# Shaping a minibinder interface on a DUF1659 protein

Target, a DUF1659 domain-containing protein from *Fictibacillus*: MASISLMGSDLRLVFDAGMKGEKQIFKSKNLPHIKTTASPQQLVDTANAIASLQKLPLFSVERNDTNSILA

Starting minibinder, 93 residues: MSKKKIKKLKIKIKALEILIPFFAIIDEENPEVNEEAMDIIESMMTNSKDMKAAFSDVKKDYSGSKKTKGKGMKKAFEKEKKKLEKELKKLEQ

Computed backbone of the complex, before any changes:
Amino acid sequence: MASISLMGSDLRLVFDAGMKGEKQIFKSKNLPHIKTTASPQQLVDTANAIASLQKLPLFSVERNDTNSILA
Amino acid sequence: MSKKKIKKLKIKIKALEILIPFFAIIDEENPEVNEEAMDIIESMMTNSKDMKAAFSDVKKDYSGSKKTKGKGMKKAFEKEKKKLEKELKKLEQ
């Protein structure tokens, strides 16, 4: 029986970098080694704190999970 | 005299306010994770030379384990922030 285990998470911050012609441009930054137990509010608080270090508005906050699959 | 010291204290307090929520969501007991986190935050600083200097000071102060005194980095930053807030309050009286 195979199993799956959540091994870790990354937090991806997406910033609105304005328009290039008619195309919306985004810039992102990945924050690795996020605790799997971090709450959504903790993630948002962190994203907002880090966003204050630069001028582009924060567009979205995304969590990417890494899982191990064992046979 | 005190205007310059007040400005430096406010900036350092702000730097700690940014660090505290980040260190709440990473594995702060791992020195390699802590160093990477500090490098990431420094790399994102485009708004202020003074803020970058403040983060550099904090990074230097907390690169060794002795500053945490057996506590995690989040708690160490919270304690330092409270110390600086008390100092700031005295200067602004």

The site on the target combined a helical face (Gln42, Leu43, Thr46, Ala49, Ile50, Ser52, Leu53), strand residues including Phe15, Lys29 and Leu31, and loops at Pro32 to Lys35 and Gln54 to Leu56. The binder approached it with its first two helices and the loop after helix 2. All structures and binding changes here were predicted by a computational model, and none was measured. Each design was made from, and compared with, the best so far, called the working design.

## The binder's loops

I26G + M45W was predicted to weaken binding greatly. Binder Ile26 had grazed target Pro32 to Lys35, whereas glycine only skimmed Lys35. The tryptophan lost Met45's packing on target Leu53, and binder Asn47 lost its backbone hydrogen bond to that leucine. Either a more flexible loop or the bulky ring could have been responsible.

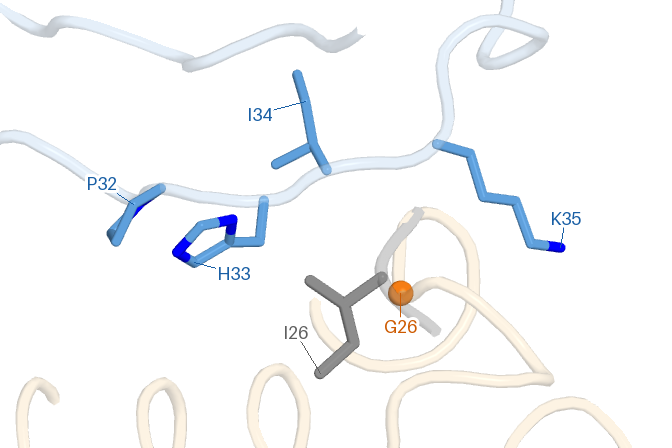
I26G beside target Pro32 to Lys35, with the old side chain gray, the new one orange and target residues blue. Here and below, any dashes link polar atoms that lie close in one sampled model; the text goes by what most predictions agree on, which may be fewer bonds.

M45E + T46D was predicted to bind better and became the working design. Binder Glu45 left target Leu53 and lay loosely near Lys27 and Gln54. Binder Asp46 traded threonine's backbone bond with Leu53 for packing on target Gln54 and Lys55 and a hydrogen bond to the Lys55 backbone. Two acids plausibly suited this lysine-rich edge, though their contributions could not be separated.

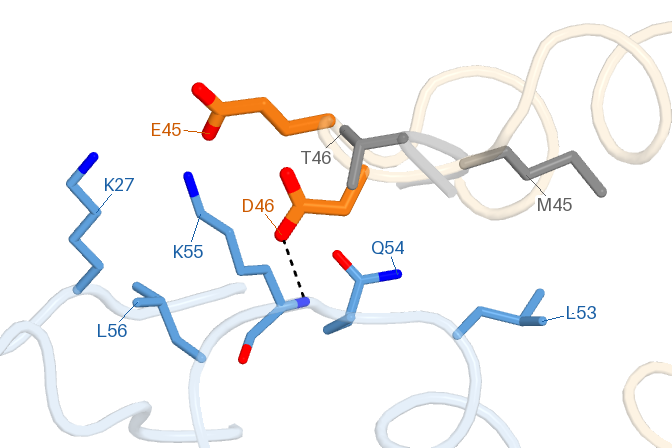
M45E + T46D with target Lys27 and Leu53 to Leu56.

## Helices 1 and 3

The predicted effect of I18M + I25E was strongly negative. Binder Ile18 had rested on target Ala49, Ile50 and Leu53, and Ile25 on Ile34, Ala38, Gln42, Leu43 and Thr46. The new complex could not be placed reliably. Burying a charge in that largely nonpolar patch was a likely cost, but the methionine may have contributed.

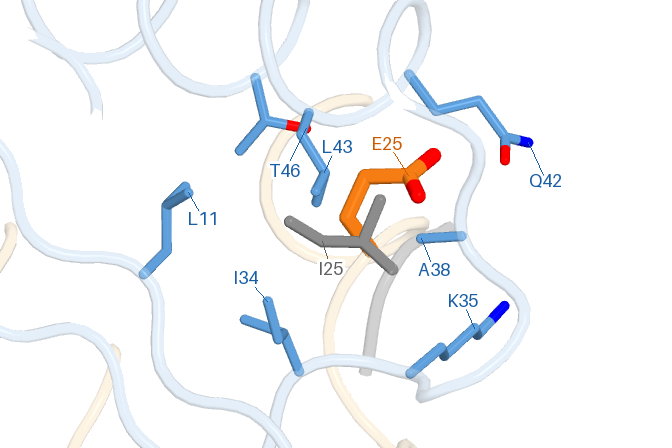
I25E with target Ile34, Ala38, Leu43 and Thr46.

F55N was far inferior by the score. In binder helix 3, Phe55 had covered target Leu53, while the small, polar asparagine made no lasting contact. Binder Phe22 also came away from target Leu31 and Thr46, suggesting that the ring helped seat the wider interface.

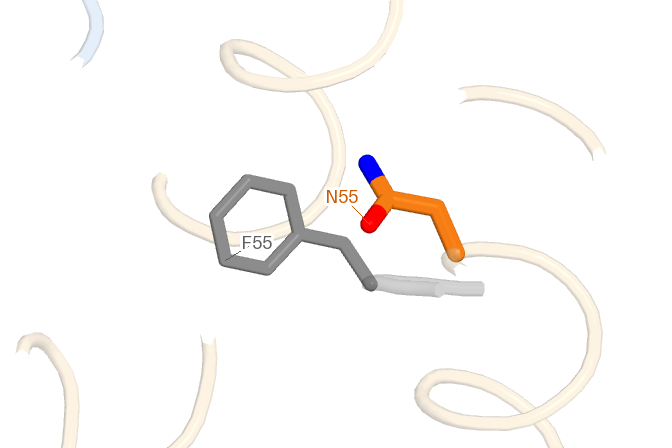
F55N, with the old binder laid onto the new pose.

P21D + I25F was predicted to be highly deleterious. Binder Pro21 had packed on target Thr46 and hydrogen-bonded to it through the backbone, one turn from Ile25. No trustworthy arrangement emerged, so any clash from the ring or burial of the acid remained conjecture.

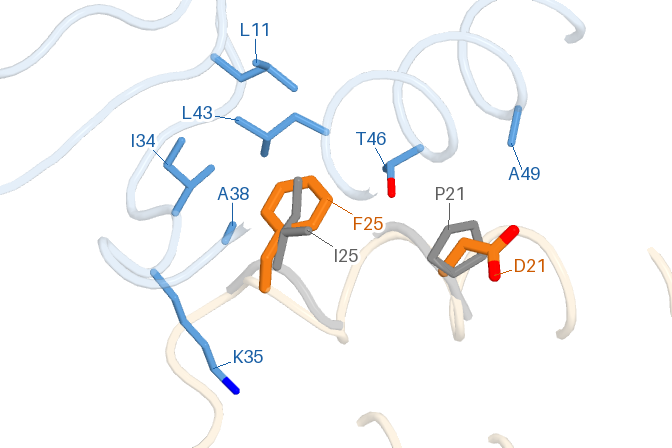
P21D + I25F with target Ile34, Leu43, Thr46 and Ala49.

S63G was predicted to be neutral and was not kept. Neither serine nor glycine at this position in binder helix 3 touched the target consistently.

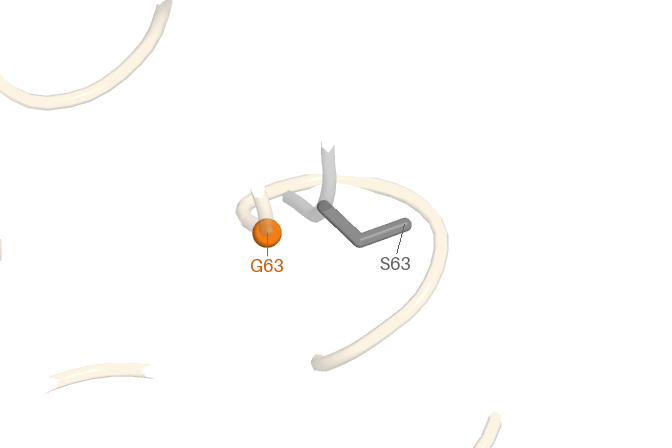
S63G, with no target residue close enough to be drawn.

## The lysine-rich edge and the nonpolar patches

D46E left predicted binding essentially unchanged. The longer binder side chain kept the contacts with target Gln54 and Lys55 and reached Lys29 for a salt bridge, while its backbone bonded with Leu53. Packing lost at binder Ile18 and Pro21 may have offset these gains. Aspartate stayed.

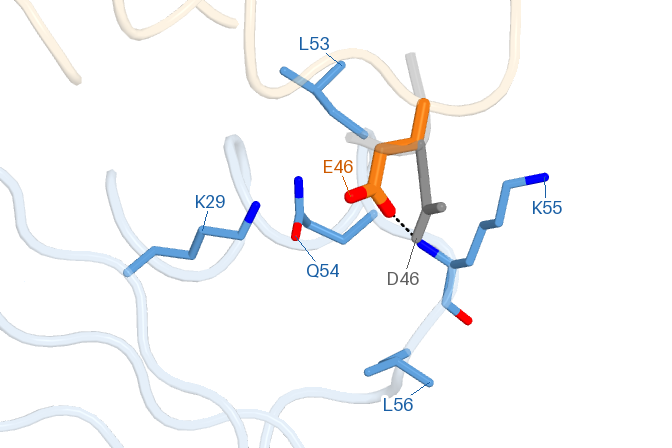
D46E with target Lys29 and Leu53 to Leu56.

I25Q was predicted to bind much worse. The binder's glutamine retained the backbone hydrogen bond with target Lys35 and the packing on Ile34, but lost Ala38, Gln42, Leu43 and Thr46. This lone replacement suggested that the backbone bond was insufficient without a well-fitted nonpolar side chain.

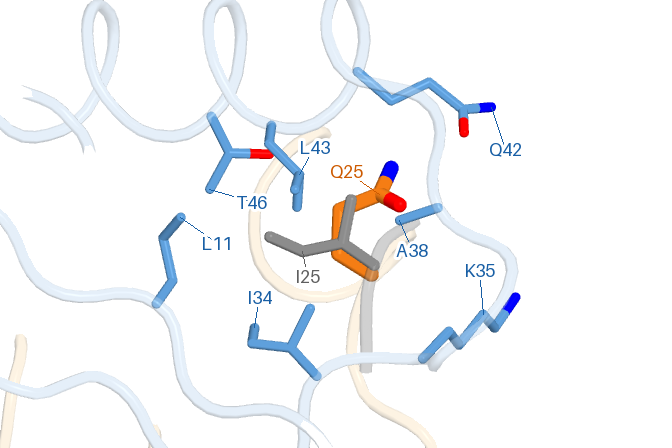
I25Q with target Ile34, Lys35, Ala38, Gln42, Leu43 and Thr46.

A24K was about equal by the score, and alanine was retained. Both binder residues only brushed target Lys35 and Gln42, as expected of a rim position with room to spare. A salt bridge appearing between binder Glu45 and target Lys27 brought no net gain.

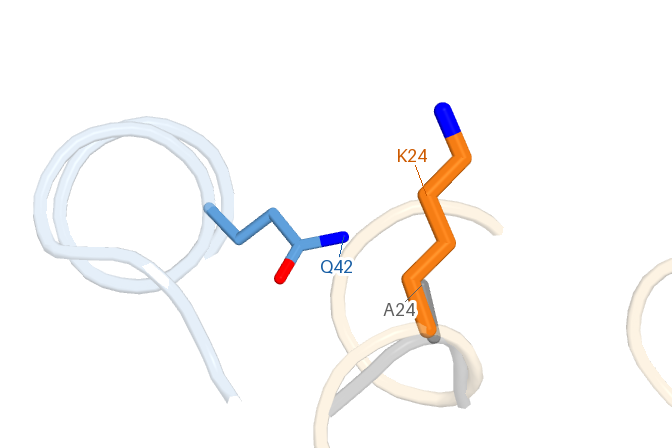
A24K near target Gln42.

The predicted effect of K14E + I18V was negligible, so neither was adopted. In binder helix 1, Glu14 gave up lysine's hydrogen bond to target Ser52, while Val18 still packed on Ala49, Ile50 and Leu53. That bond therefore appeared dispensable.

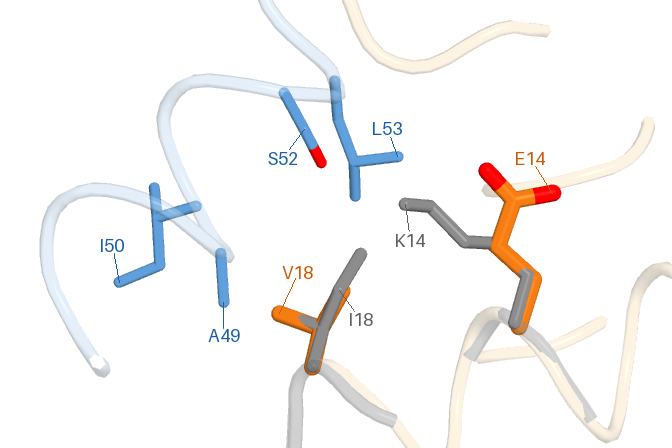
K14E + I18V with target Ala49, Ile50, Ser52 and Leu53.

I41V + M51R was predicted to weaken binding sharply. In binder helix 2, valine lost Ile41's packing on target Ile50, and in helix 3, arginine barely reached the Leu53 that Met51 had covered. Both reduced the nonpolar cover on the target helix, so neither could be blamed alone.

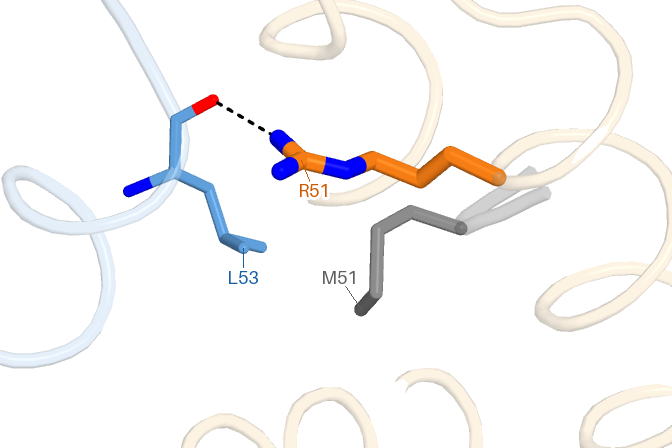
M51R near target Leu53.

## Around the target's Pro32 and His33

F22L was predicted to bind about as well and was set aside. The binder's leucine kept target Thr46 but lost Leu31, which binder Ile40 picked up. An aromatic ring was apparently not required here.

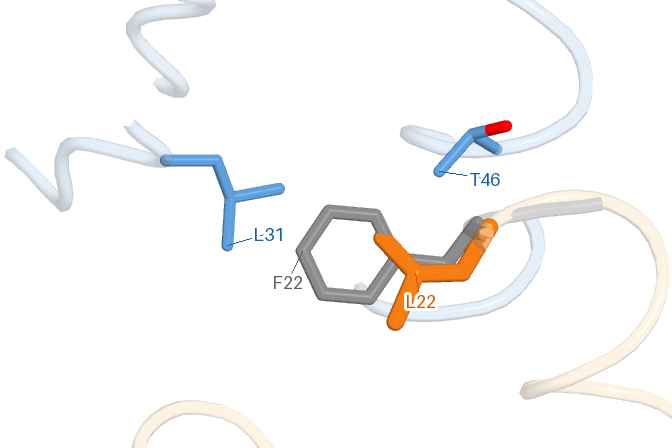
F22L with target Leu31 and Thr46.

E36K was predicted to be deleterious. In binder helix 2, Glu36 had hydrogen-bonded to target His33, whereas lysine found no steady partner. The same bond had vanished without penalty with F22L, so its loss was an incomplete explanation. Added positive charge near a lysine-bearing surface may also have mattered.

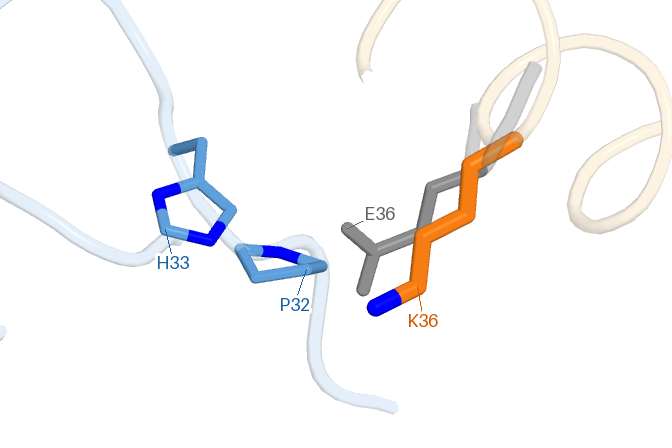
E36K beside target Pro32 and His33.

## The target's Leu53 and Leu31

F55A was inferior by the score. Like asparagine, alanine lost the binder's contact with target Leu53. The binder shifted, bringing its Asn30 against target Pro32 and His33 and drawing its Phe22 off Leu31 and Thr46. Since a small nonpolar residue did not suffice either, the bulk of phenylalanine probably mattered.

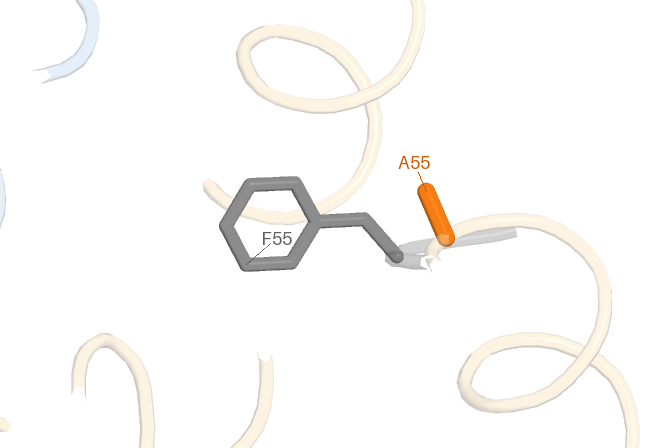
F55A, with the old binder laid onto the new pose.

F22R was predicted to strengthen binding and was carried into the working design. The binder's arginine preserved the packing on target Leu31 and Thr46 and added a hydrogen bond to the Pro32 backbone. Binder Asp27 also gained contacts with target His33 and Ile34, although Glu36 released His33. Arginine's long stem and polar tip probably offered a combination that phenylalanine and leucine lacked.

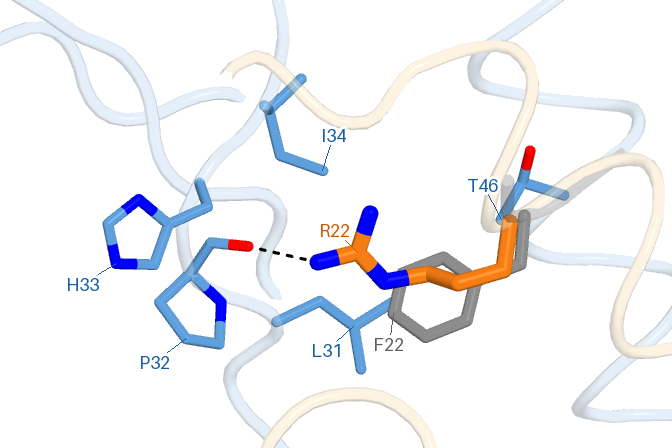
F22R with target Leu31, Pro32, His33, Ile34 and Thr46.

## Helix 1 against the target helix

The predicted effect of P21N + I25F was strongly negative. Binder Asn21 still touched target Thr46 but lost the backbone hydrogen bond, and binder Arg22 came off that threonine. Phe25 kept all of isoleucine's contacts and added target Leu43, so the contacts did not readily explain so large a decline. Losing proline's shape or crowding the patch were both possible.

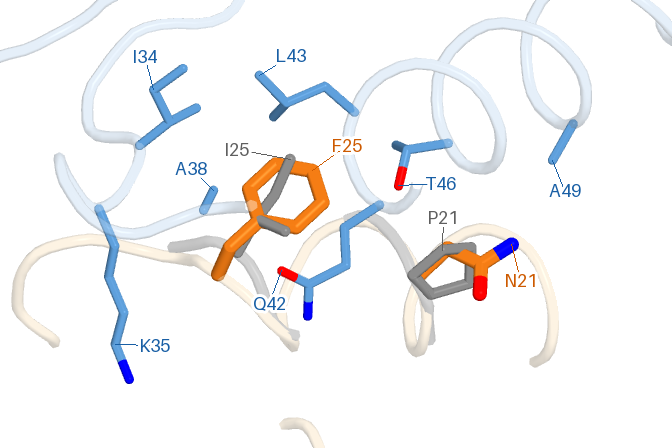
P21N + I25F with target Ile34, Ala38, Leu43, Thr46 and Ala49.

I18V on its own was predicted to be neutral and was not adopted. Although one carbon smaller, the binder's valine met the same target residues, Ala49, Ile50 and Leu53. Either branched side chain seemed adequate.

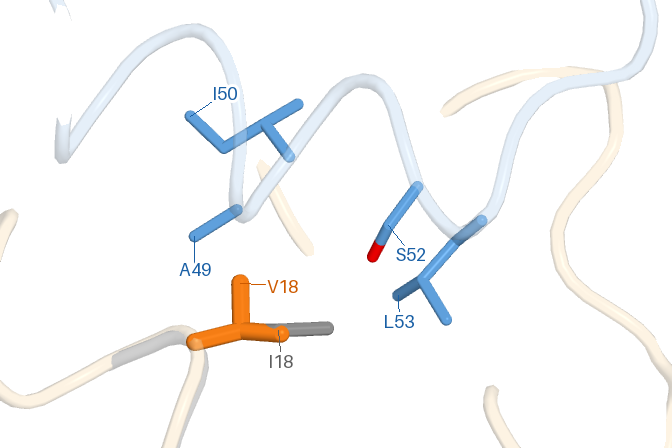
I18V with target Ala49, Ile50, Ser52 and Leu53.

## What the target favored

The best design overall carried F22R + M45E + T46D. It had a confidently modelled interface and was predicted to bind far better than the starting minibinder.

Final sequence: MSKKKIKKLKIKIKALEILIPRFAIIDEENPEVNEEAMDIIESMEDNSKDMKAAFSDVKKDYSGSKKTKGKGMKKAFEKEKKKLEKELKKLEQ

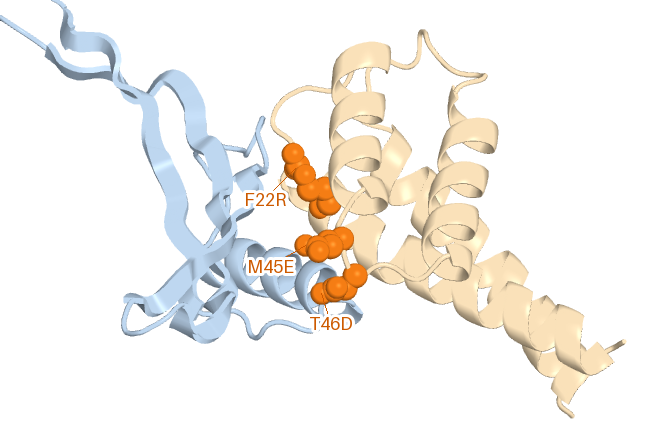
The whole final complex, with the target pale blue, the binder pale orange and side chains differing from the start as orange spheres.

The predictions favored nonpolar cover on two patches. Binder Ile25 filled the one around target Ile34, Ala38 and Thr46, with Pro21 alongside. Binder Ile18, Ile41, Met44, Met51 and Phe55 covered the one around target Ile50 and Leu53. The clearest preferences were for isoleucine at binder position 25 and a large hydrophobic residue at 55, while 18 also accepted valine.

At the margins, the predictions favored polar groups with nearby partners: arginine at binder position 22, reaching the target's Pro32 backbone, and an acidic pair at 45 and 46 facing the target's lysines, with either aspartate or glutamate at 46. Binder positions 14, 24 and 63 tolerated the replacements tried.

By these predictions, the binder should avoid a polar residue at 25, a small one at 55 and lysine at 36. Gly26, Trp45, Met18, Val41, Arg51, Phe25 and replacements of Pro21 also warrant caution, although they appeared only in unfavorable pairs and their individual effects remained unknown.